User: The target is the ferredoxin-type protein NapF.

Target sequence: MTTQHSRRDFLRGQPTRPSAPLMRPPGAQSGFSQLCNGCGACARACPEALIIRHEIRQEGPAGGSTPVVDFSKAACTFCGACAAACETGALRSEAVSDWPWRAVITDSCLSLNGISCRSCEDACAPRAIRFRLMTGGRAAPELDTAQCTGCGACAATCPAGAVAFERPAPVAEGSG

Starting minibinder: PFELILRITKLAQKILKIKGDEKEAKKLEKQLKEALKELKKRISPFRFKRFARFLMRQAKQSKNKKNTKIVLKILKKILQ

Here is the predicted structure of the unmutated complex.
Amino acid sequence: MTTQHSRRDFLRGQPTRPSAPLMRPPGAQSGFSQLCNGCGACARACPEALIIRHEIRQEGPAGGSTPVVDFSKAACTFCGACAAACETGALRSEAVSDWPWRAVITDSCLSLNGISCRSCEDACAPRAIRFRLMTGGRAAPELDTAQCTGCGACAATCPAGAVAFERPAPVAEGSG
Amino acid sequence: PFELILRITKLAQKILKIKGDEKEAKKLEKQLKEALKELKKRISPFRFKRFARFLMRQAKQSKNKKNTKIVLKILKKILQ
């Protein structure tokens, strides 16, 4: 699910080929690429070293290199160090708890492909991941998005790289 | 590289379970070595080490200690 439809593109009826949303560090504000100056302070401040450089051809003060979260090595503790280090307002400490990303276990899961594995369940502190026994002795992962904090621990432990992250579509203001 | 990861895992499982067919075992060992070399080129060293350690843990669960040692030797060498 994409994070935002392009505002101007949809107004003019342009094709809806949304780019995959970038997973910005906790505390990210709307218009992140216009606010971020690319200084790297958030990456240096992160005690888990989760923040890496993403190079994209994009106008903005960062010159085409902006931060993204990579859960391949570790989980986010939501400590807020990244936002506290940000001096441009691209990341704000009061928004760290508004982290919208939730884990999705993809078809690349070894357990879904007949290989016994429960590493993600073992790593999930909020216990959002359970395995349901299937016929034939296979077990299928089930993820409860209401329990998931989006911390990335399941991705960090997955031997097959089978965990992706999605955010819900923004809720329209004043929906009735 | 999911397909390669799945293929490597299945190769390791076959080697762990094979019984009495030394020609087939040698064929599977060669295939496992080549697939591991290819995966090592295609993913980061960190991801490769995590996957290799997962395979080592699975091999240690096997009741066939001889075949476990064969798989562990291959994995330990590729991790050097």

Model: All structures and binding effects discussed here are computed predictions, not laboratory measurements.

User: Does mutating the binder's Phe2 to Pro, Ile5 to Met and Phe46 to His cost affinity?

Model: Yes, predicted affinity falls sharply. In helix 1, Pro2 keeps the target's Ser108 but loses Asn113, while Met5 still meets Ala160. In helix 3, His46 keeps the target's Lys73 but loses Ser72. A new hydrogen bond from binder Arg47 to the target's Cys158 backbone apparently cannot compensate.

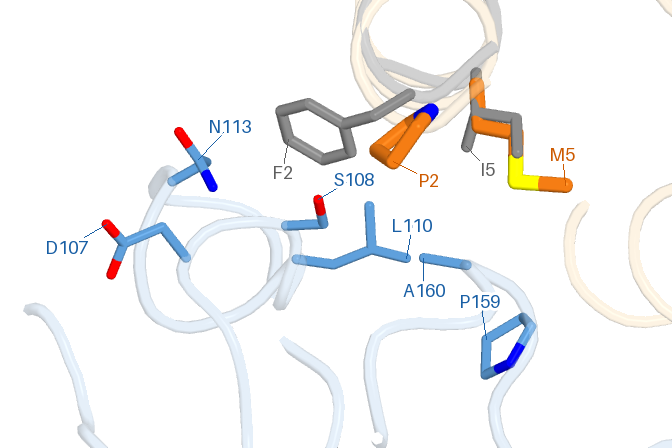
Phe2 to Pro and Ile5 to Met near the target's Ser108, Asn113 and Ala160, with old side chains gray, new ones orange and target residues blue. Throughout, dashed lines are the polar contacts of just the one model drawn; a bond that most other predictions lack is treated as absent in the text.

User: With Phe2 to Arg, Leu6 to Tyr and Gln58 to Val, does the binder hold on as well?

Model: No, it is predicted to hold far less well, with no reliable placement. Leu6, in helix 1, originally lies against the target's Asn113 and Ile115, where tyrosine may be too bulky. In helix 3, valine cannot reproduce Gln58's hydrogen bond to the target's Ser116 backbone.

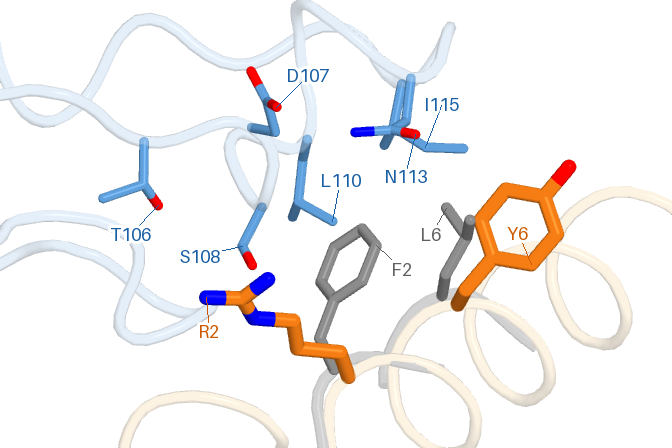
Leu6 to Tyr and Phe2 to Arg, overlaid on the earlier pose, near the target's Ser108, Asn113 and Ile115.

User: Is Phe2 to Leu with Ile5 to Ser better, worse or the same?

Model: Worse, in the prediction. Leu2 reaches the target's Ser108 but not Asn113, and small, polar Ser5 gives up isoleucine's contact with Ala160. Either loss could matter.

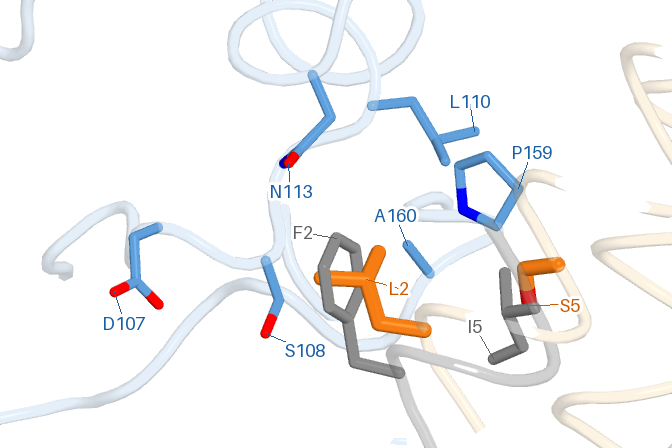
Phe2 to Leu and Ile5 to Ser near the target's Ser108, Asn113 and Ala160.

User: Do Lys10 to Glu and Phe46 to Gln weaken or strengthen binding?

Model: They weaken predicted binding. Lys10, in helix 1, only grazes the target's Asn113 and Ile115, whereas Phe46 rests against Ser72 and Lys73. Neither replacement keeps a lasting contact. Losing the ring's broad surface may be costly, even though binder Arg47 now hydrogen-bonds to the target's Ala160 backbone.

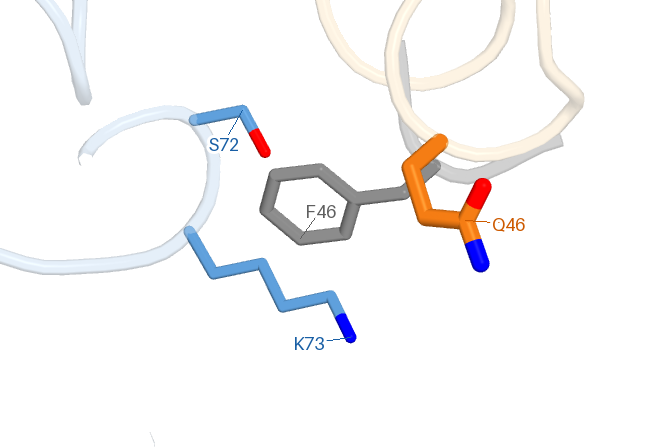
Phe46 to Gln beside the target's Ser72 and Lys73.

User: Does the mutant with Phe2 to Leu, Gln13 to Leu and Phe51 to Leu lose affinity?

Model: Yes, predicted affinity drops. Leu13, in helix 1, meets the target's Ile115 more fully than glutamine does, and Leu51, in helix 3, stays against Pro159. However, Leu2 again misses the target's Asn113, and binder Gln58 loses its hydrogen bond to Ser116, which may outweigh the added nonpolar contact.

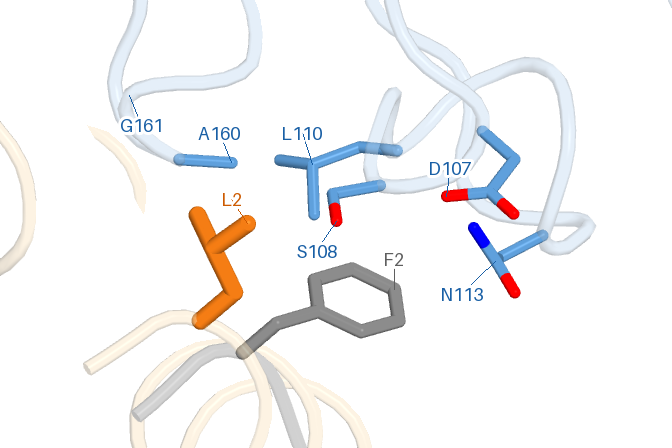
Phe2 to Leu near the target's Ser108, Leu110 and Asn113.

User: Does the binder hold on as well with Ile5 to Met, Leu6 to Met and Arg50 to His?

Model: No, modelled binding is far weaker, and its position becomes uncertain. Arg50, in helix 3, normally hydrogen-bonds to the backbone of the target's Ser72 and Ala156 and leans against Thr157. Shorter histidine probably cannot span those sites, although the methionines may share the blame.

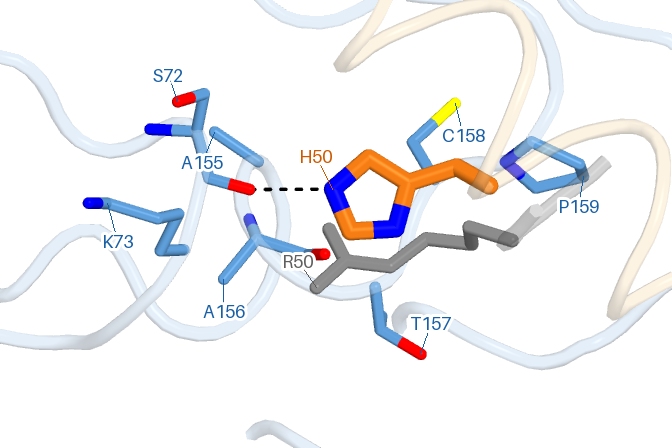
Arg50 to His near the target's Ser72, Ala156 and Thr157.

User: How does Phe54 to His with Gln58 to Tyr compare with the best design so far?

Model: It is predicted to be much worse, with no dependable binding arrangement. Phe54, in helix 3, sits among the target's Leu110, Cys117 and Pro159, a nonpolar patch likely to suit histidine poorly. Gln58's hydrogen-bonding amide disappears too.

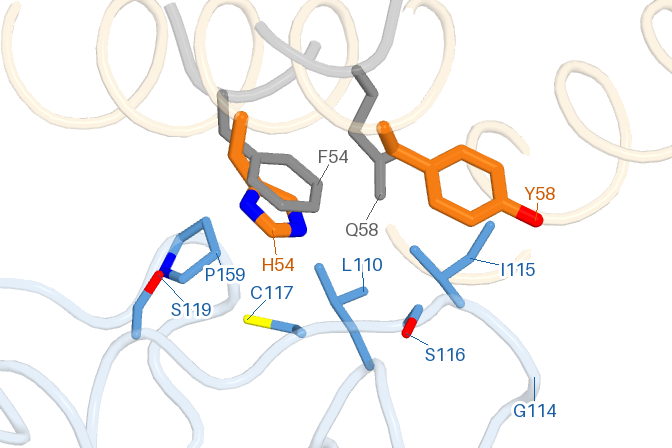
Phe54 to His and Gln58 to Tyr near the target's Leu110, Ser116, Cys117 and Pro159.

User: Do Phe2 to Ser, Leu6 to Thr and Arg50 to Tyr strengthen or weaken binding?

Model: They greatly weaken predicted binding, leaving no trustworthy pose. Threonine offers less nonpolar surface for the target's Ile115, and tyrosine lacks arginine's array of hydrogen-bond donors. The effect of Ser2 cannot be separated from theirs.

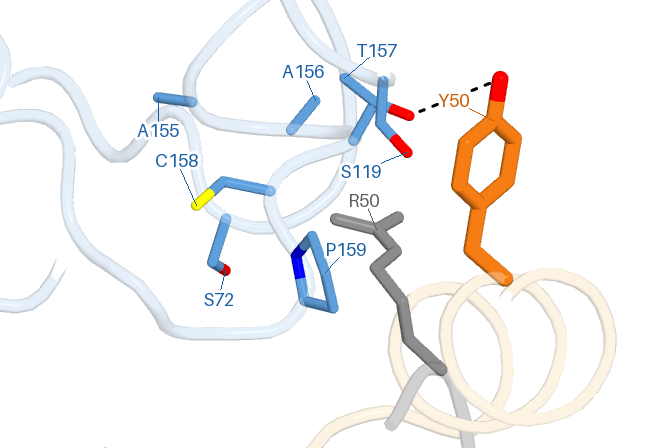
Arg50 to Tyr near the target's Ser72, Ala156 and Thr157.

User: Is affinity lost with Gln13 to Tyr, Phe46 to Glu and Gln58 to Met?

Model: Yes, the predicted loss is large, and the binder finds no convincing position. Glu46 replaces the ring beside the target's Lys73 with a charge, Met58 cannot supply glutamine's bond to Ser116, and Tyr13 adds bulk near Ile115. Any could contribute.

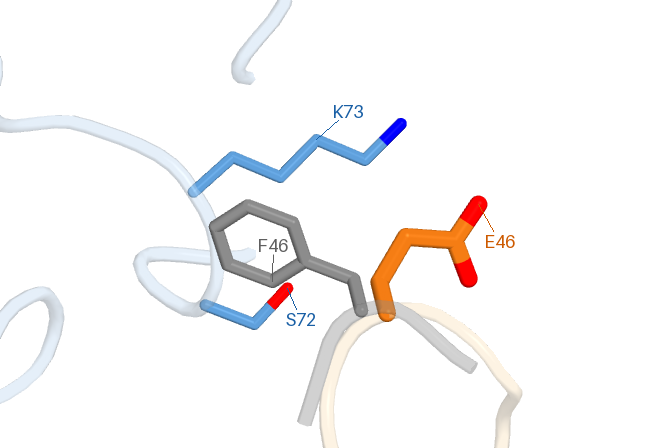
Phe46 to Glu beside the target's Ser72 and Lys73.

User: With Phe2 to Ala and Lys10 to His, does it hold on as well?

Model: No, far less well by prediction. Ala2 loses the target's Asn113 and only skims Ser108, while His10 stays as peripheral as lysine. Removing the ring without adding another interaction is a plausible cause.

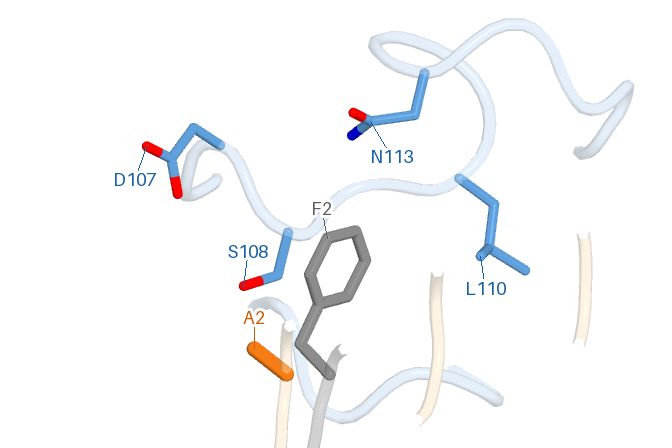
Phe2 to Ala near the target's Ser108 and Asn113.

User: Is Phe2 to Thr with Gln58 to Tyr better, worse or the same?

Model: About the same in predicted binding. Thr2 loses the target's Asn113 but hydrogen-bonds to Ser108. Tyr58 trades the Ser116 bond for contact with Ile115, and binder Gln13 gains a hydrogen bond to the target's Gly114 backbone. Tolerance of Tyr58 here points toward His54 as the earlier problem. The starting sequence remains the best design so far.

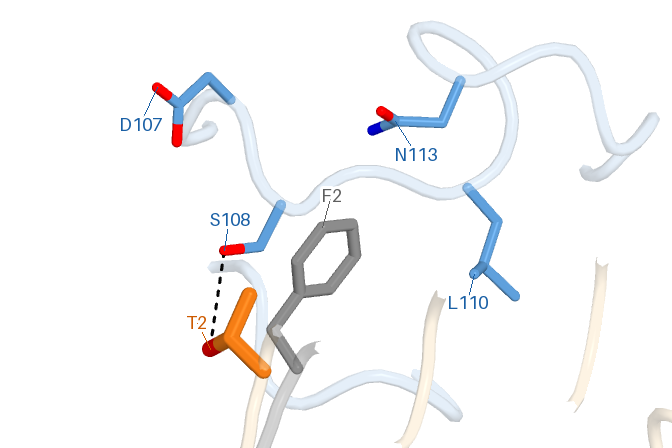
Phe2 to Thr near the target's Ser108 and Asn113.

User: Do Phe46 to Leu and Phe54 to Tyr weaken or strengthen binding?

Model: They weaken it greatly in the model, which cannot place the binder reliably. Leucine offers less surface to the target's Ser72 and Lys73, while tyrosine brings a hydroxyl to the nonpolar patch around Leu110 and Pro159. Either could be responsible.

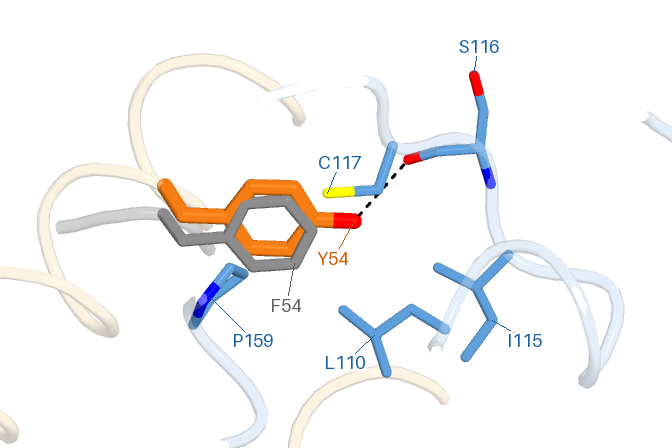
Phe54 to Tyr near the target's Leu110, Cys117 and Pro159.

User: Does the mutant with Leu6 to Ile, Thr9 to Ala and Lys40 to Arg lose affinity?

Model: No, it gains predicted affinity and becomes the best design so far, so all three mutations carry forward. Ile6 keeps the target's Asn113 and Ile115 and adds Leu110. Ala9, in helix 1, retains threonine's contact with Ile115, which binder Lys10 now also rests against. Position 40, in helix 2, has no lasting target contact before or after. A snugger helix 1 may explain the gain, though no mutation is isolated.

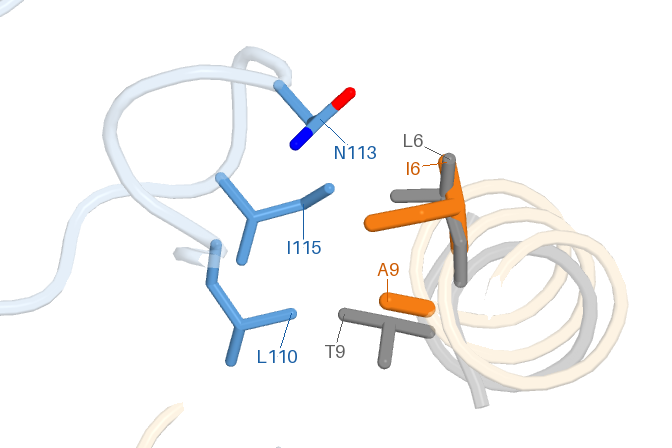
Leu6 to Ile and Thr9 to Ala beside the target's Leu110, Asn113 and Ile115.

User: Does that design hold on as well with Arg50 to Gly and Phe54 to Tyr?

Model: No, predicted binding is far weaker. In the best design so far, Arg50 hydrogen-bonds to the backbone of the target's Ser72, Ala156 and Cys158. Glycine loses all of this and may loosen the helix. Tyr54 keeps the target's Leu110, Cys117 and Pro159, loses Ile115 and gains a backbone bond to Ser116, apparently too little to compensate.

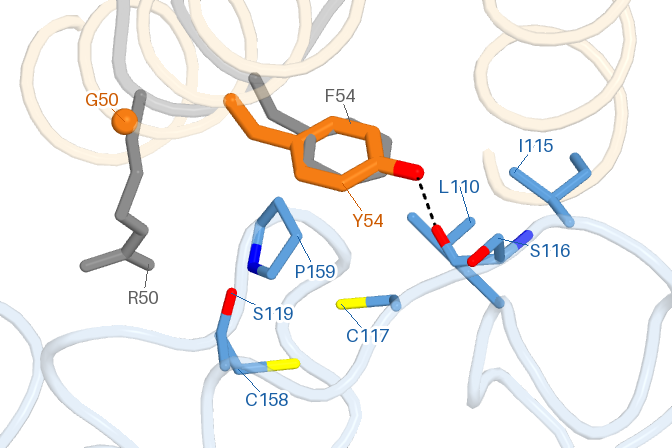
Phe54 to Tyr and Arg50 to Gly near the target's Leu110, Ser116, Cys158 and Pro159.

User: Is Phe2 to Thr with Ile6 to Glu better, worse or the same?

Model: Much worse, according to the prediction. Thr2 again hydrogen-bonds to the target's Ser108, while Glu6 loses Leu110 and puts a charge against Ile115. Since Thr2 appears in a roughly neutral mutant earlier, glutamate is the likelier cause.

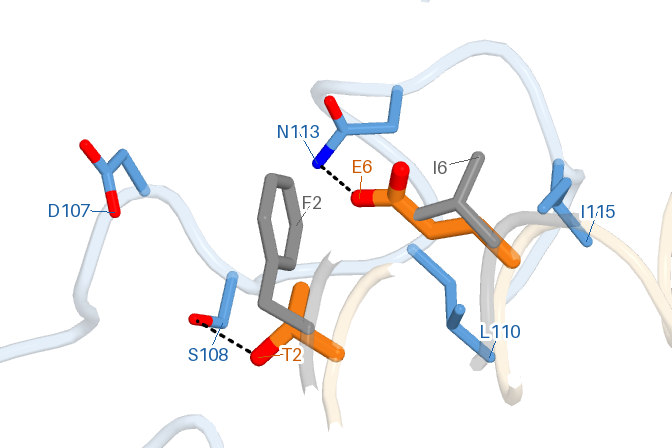
Ile6 to Glu and Phe2 to Thr near the target's Ser108, Leu110 and Ile115.

User: Do Phe2 to Ser and Ile5 to Met weaken or strengthen binding?

Model: They strengthen predicted binding, and both are kept. Ser2 gives up the target's Asn113 but hydrogen-bonds to Ser108. Met5 settles against the target's Ala160, which Ile5 only brushes in the preceding best design. These gains may outweigh binder Arg50's lost contact with Thr157. Both mutations also occur in poorer mutants, so their partners evidently matter.

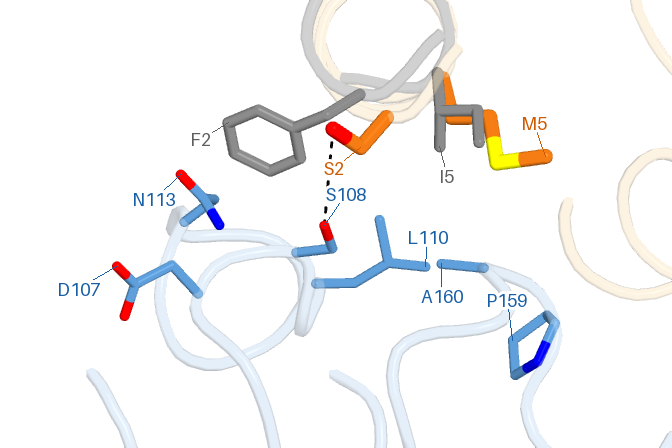
Phe2 to Ser and Ile5 to Met near the target's Ser108, Asn113 and Ala160.

User: Which design is best overall?

Model: The one combining Ser2, Met5, Ile6, Ala9 and Arg40. It is predicted to bind far better than the start, with a confidently modelled interface.

Final sequence: PSELMIRIAKLAQKILKIKGDEKEAKKLEKQLKEALKELRKRISPFRFKRFARFLMRQAKQSKNKKNTKIVLKILKKILQ

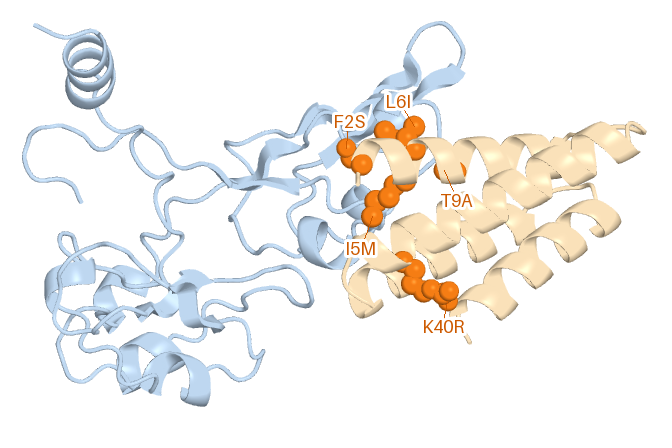
The final complex, with the target pale blue, the binder pale orange and side chains that differ from the start as orange spheres.

User: What does this target want from a binder?

Model: In binder helix 3, the predictions favor Arg50 for hydrogen bonds to the target's backbone, Phe54 against Leu110, Ile115, Cys117 and Pro159, and Phe46 and Phe51 against Lys73 and Pro159, respectively. Gln58 bonds to the target's Ser116, though tyrosine is tolerated there alongside Thr2.

In helix 1, they favor a small hydroxyl side chain at position 2 for the target's Ser108, methionine at 5 for Ala160, isoleucine at 6 by Asn113, and Ala9 and Lys10 against Ile115.

They argue against replacing Arg50 or the helix 3 phenylalanines, putting charged or polar residues at 6, and shrinking position 2 without gaining a hydrogen bond. Because every mutant combines changes, these preferences remain inferences.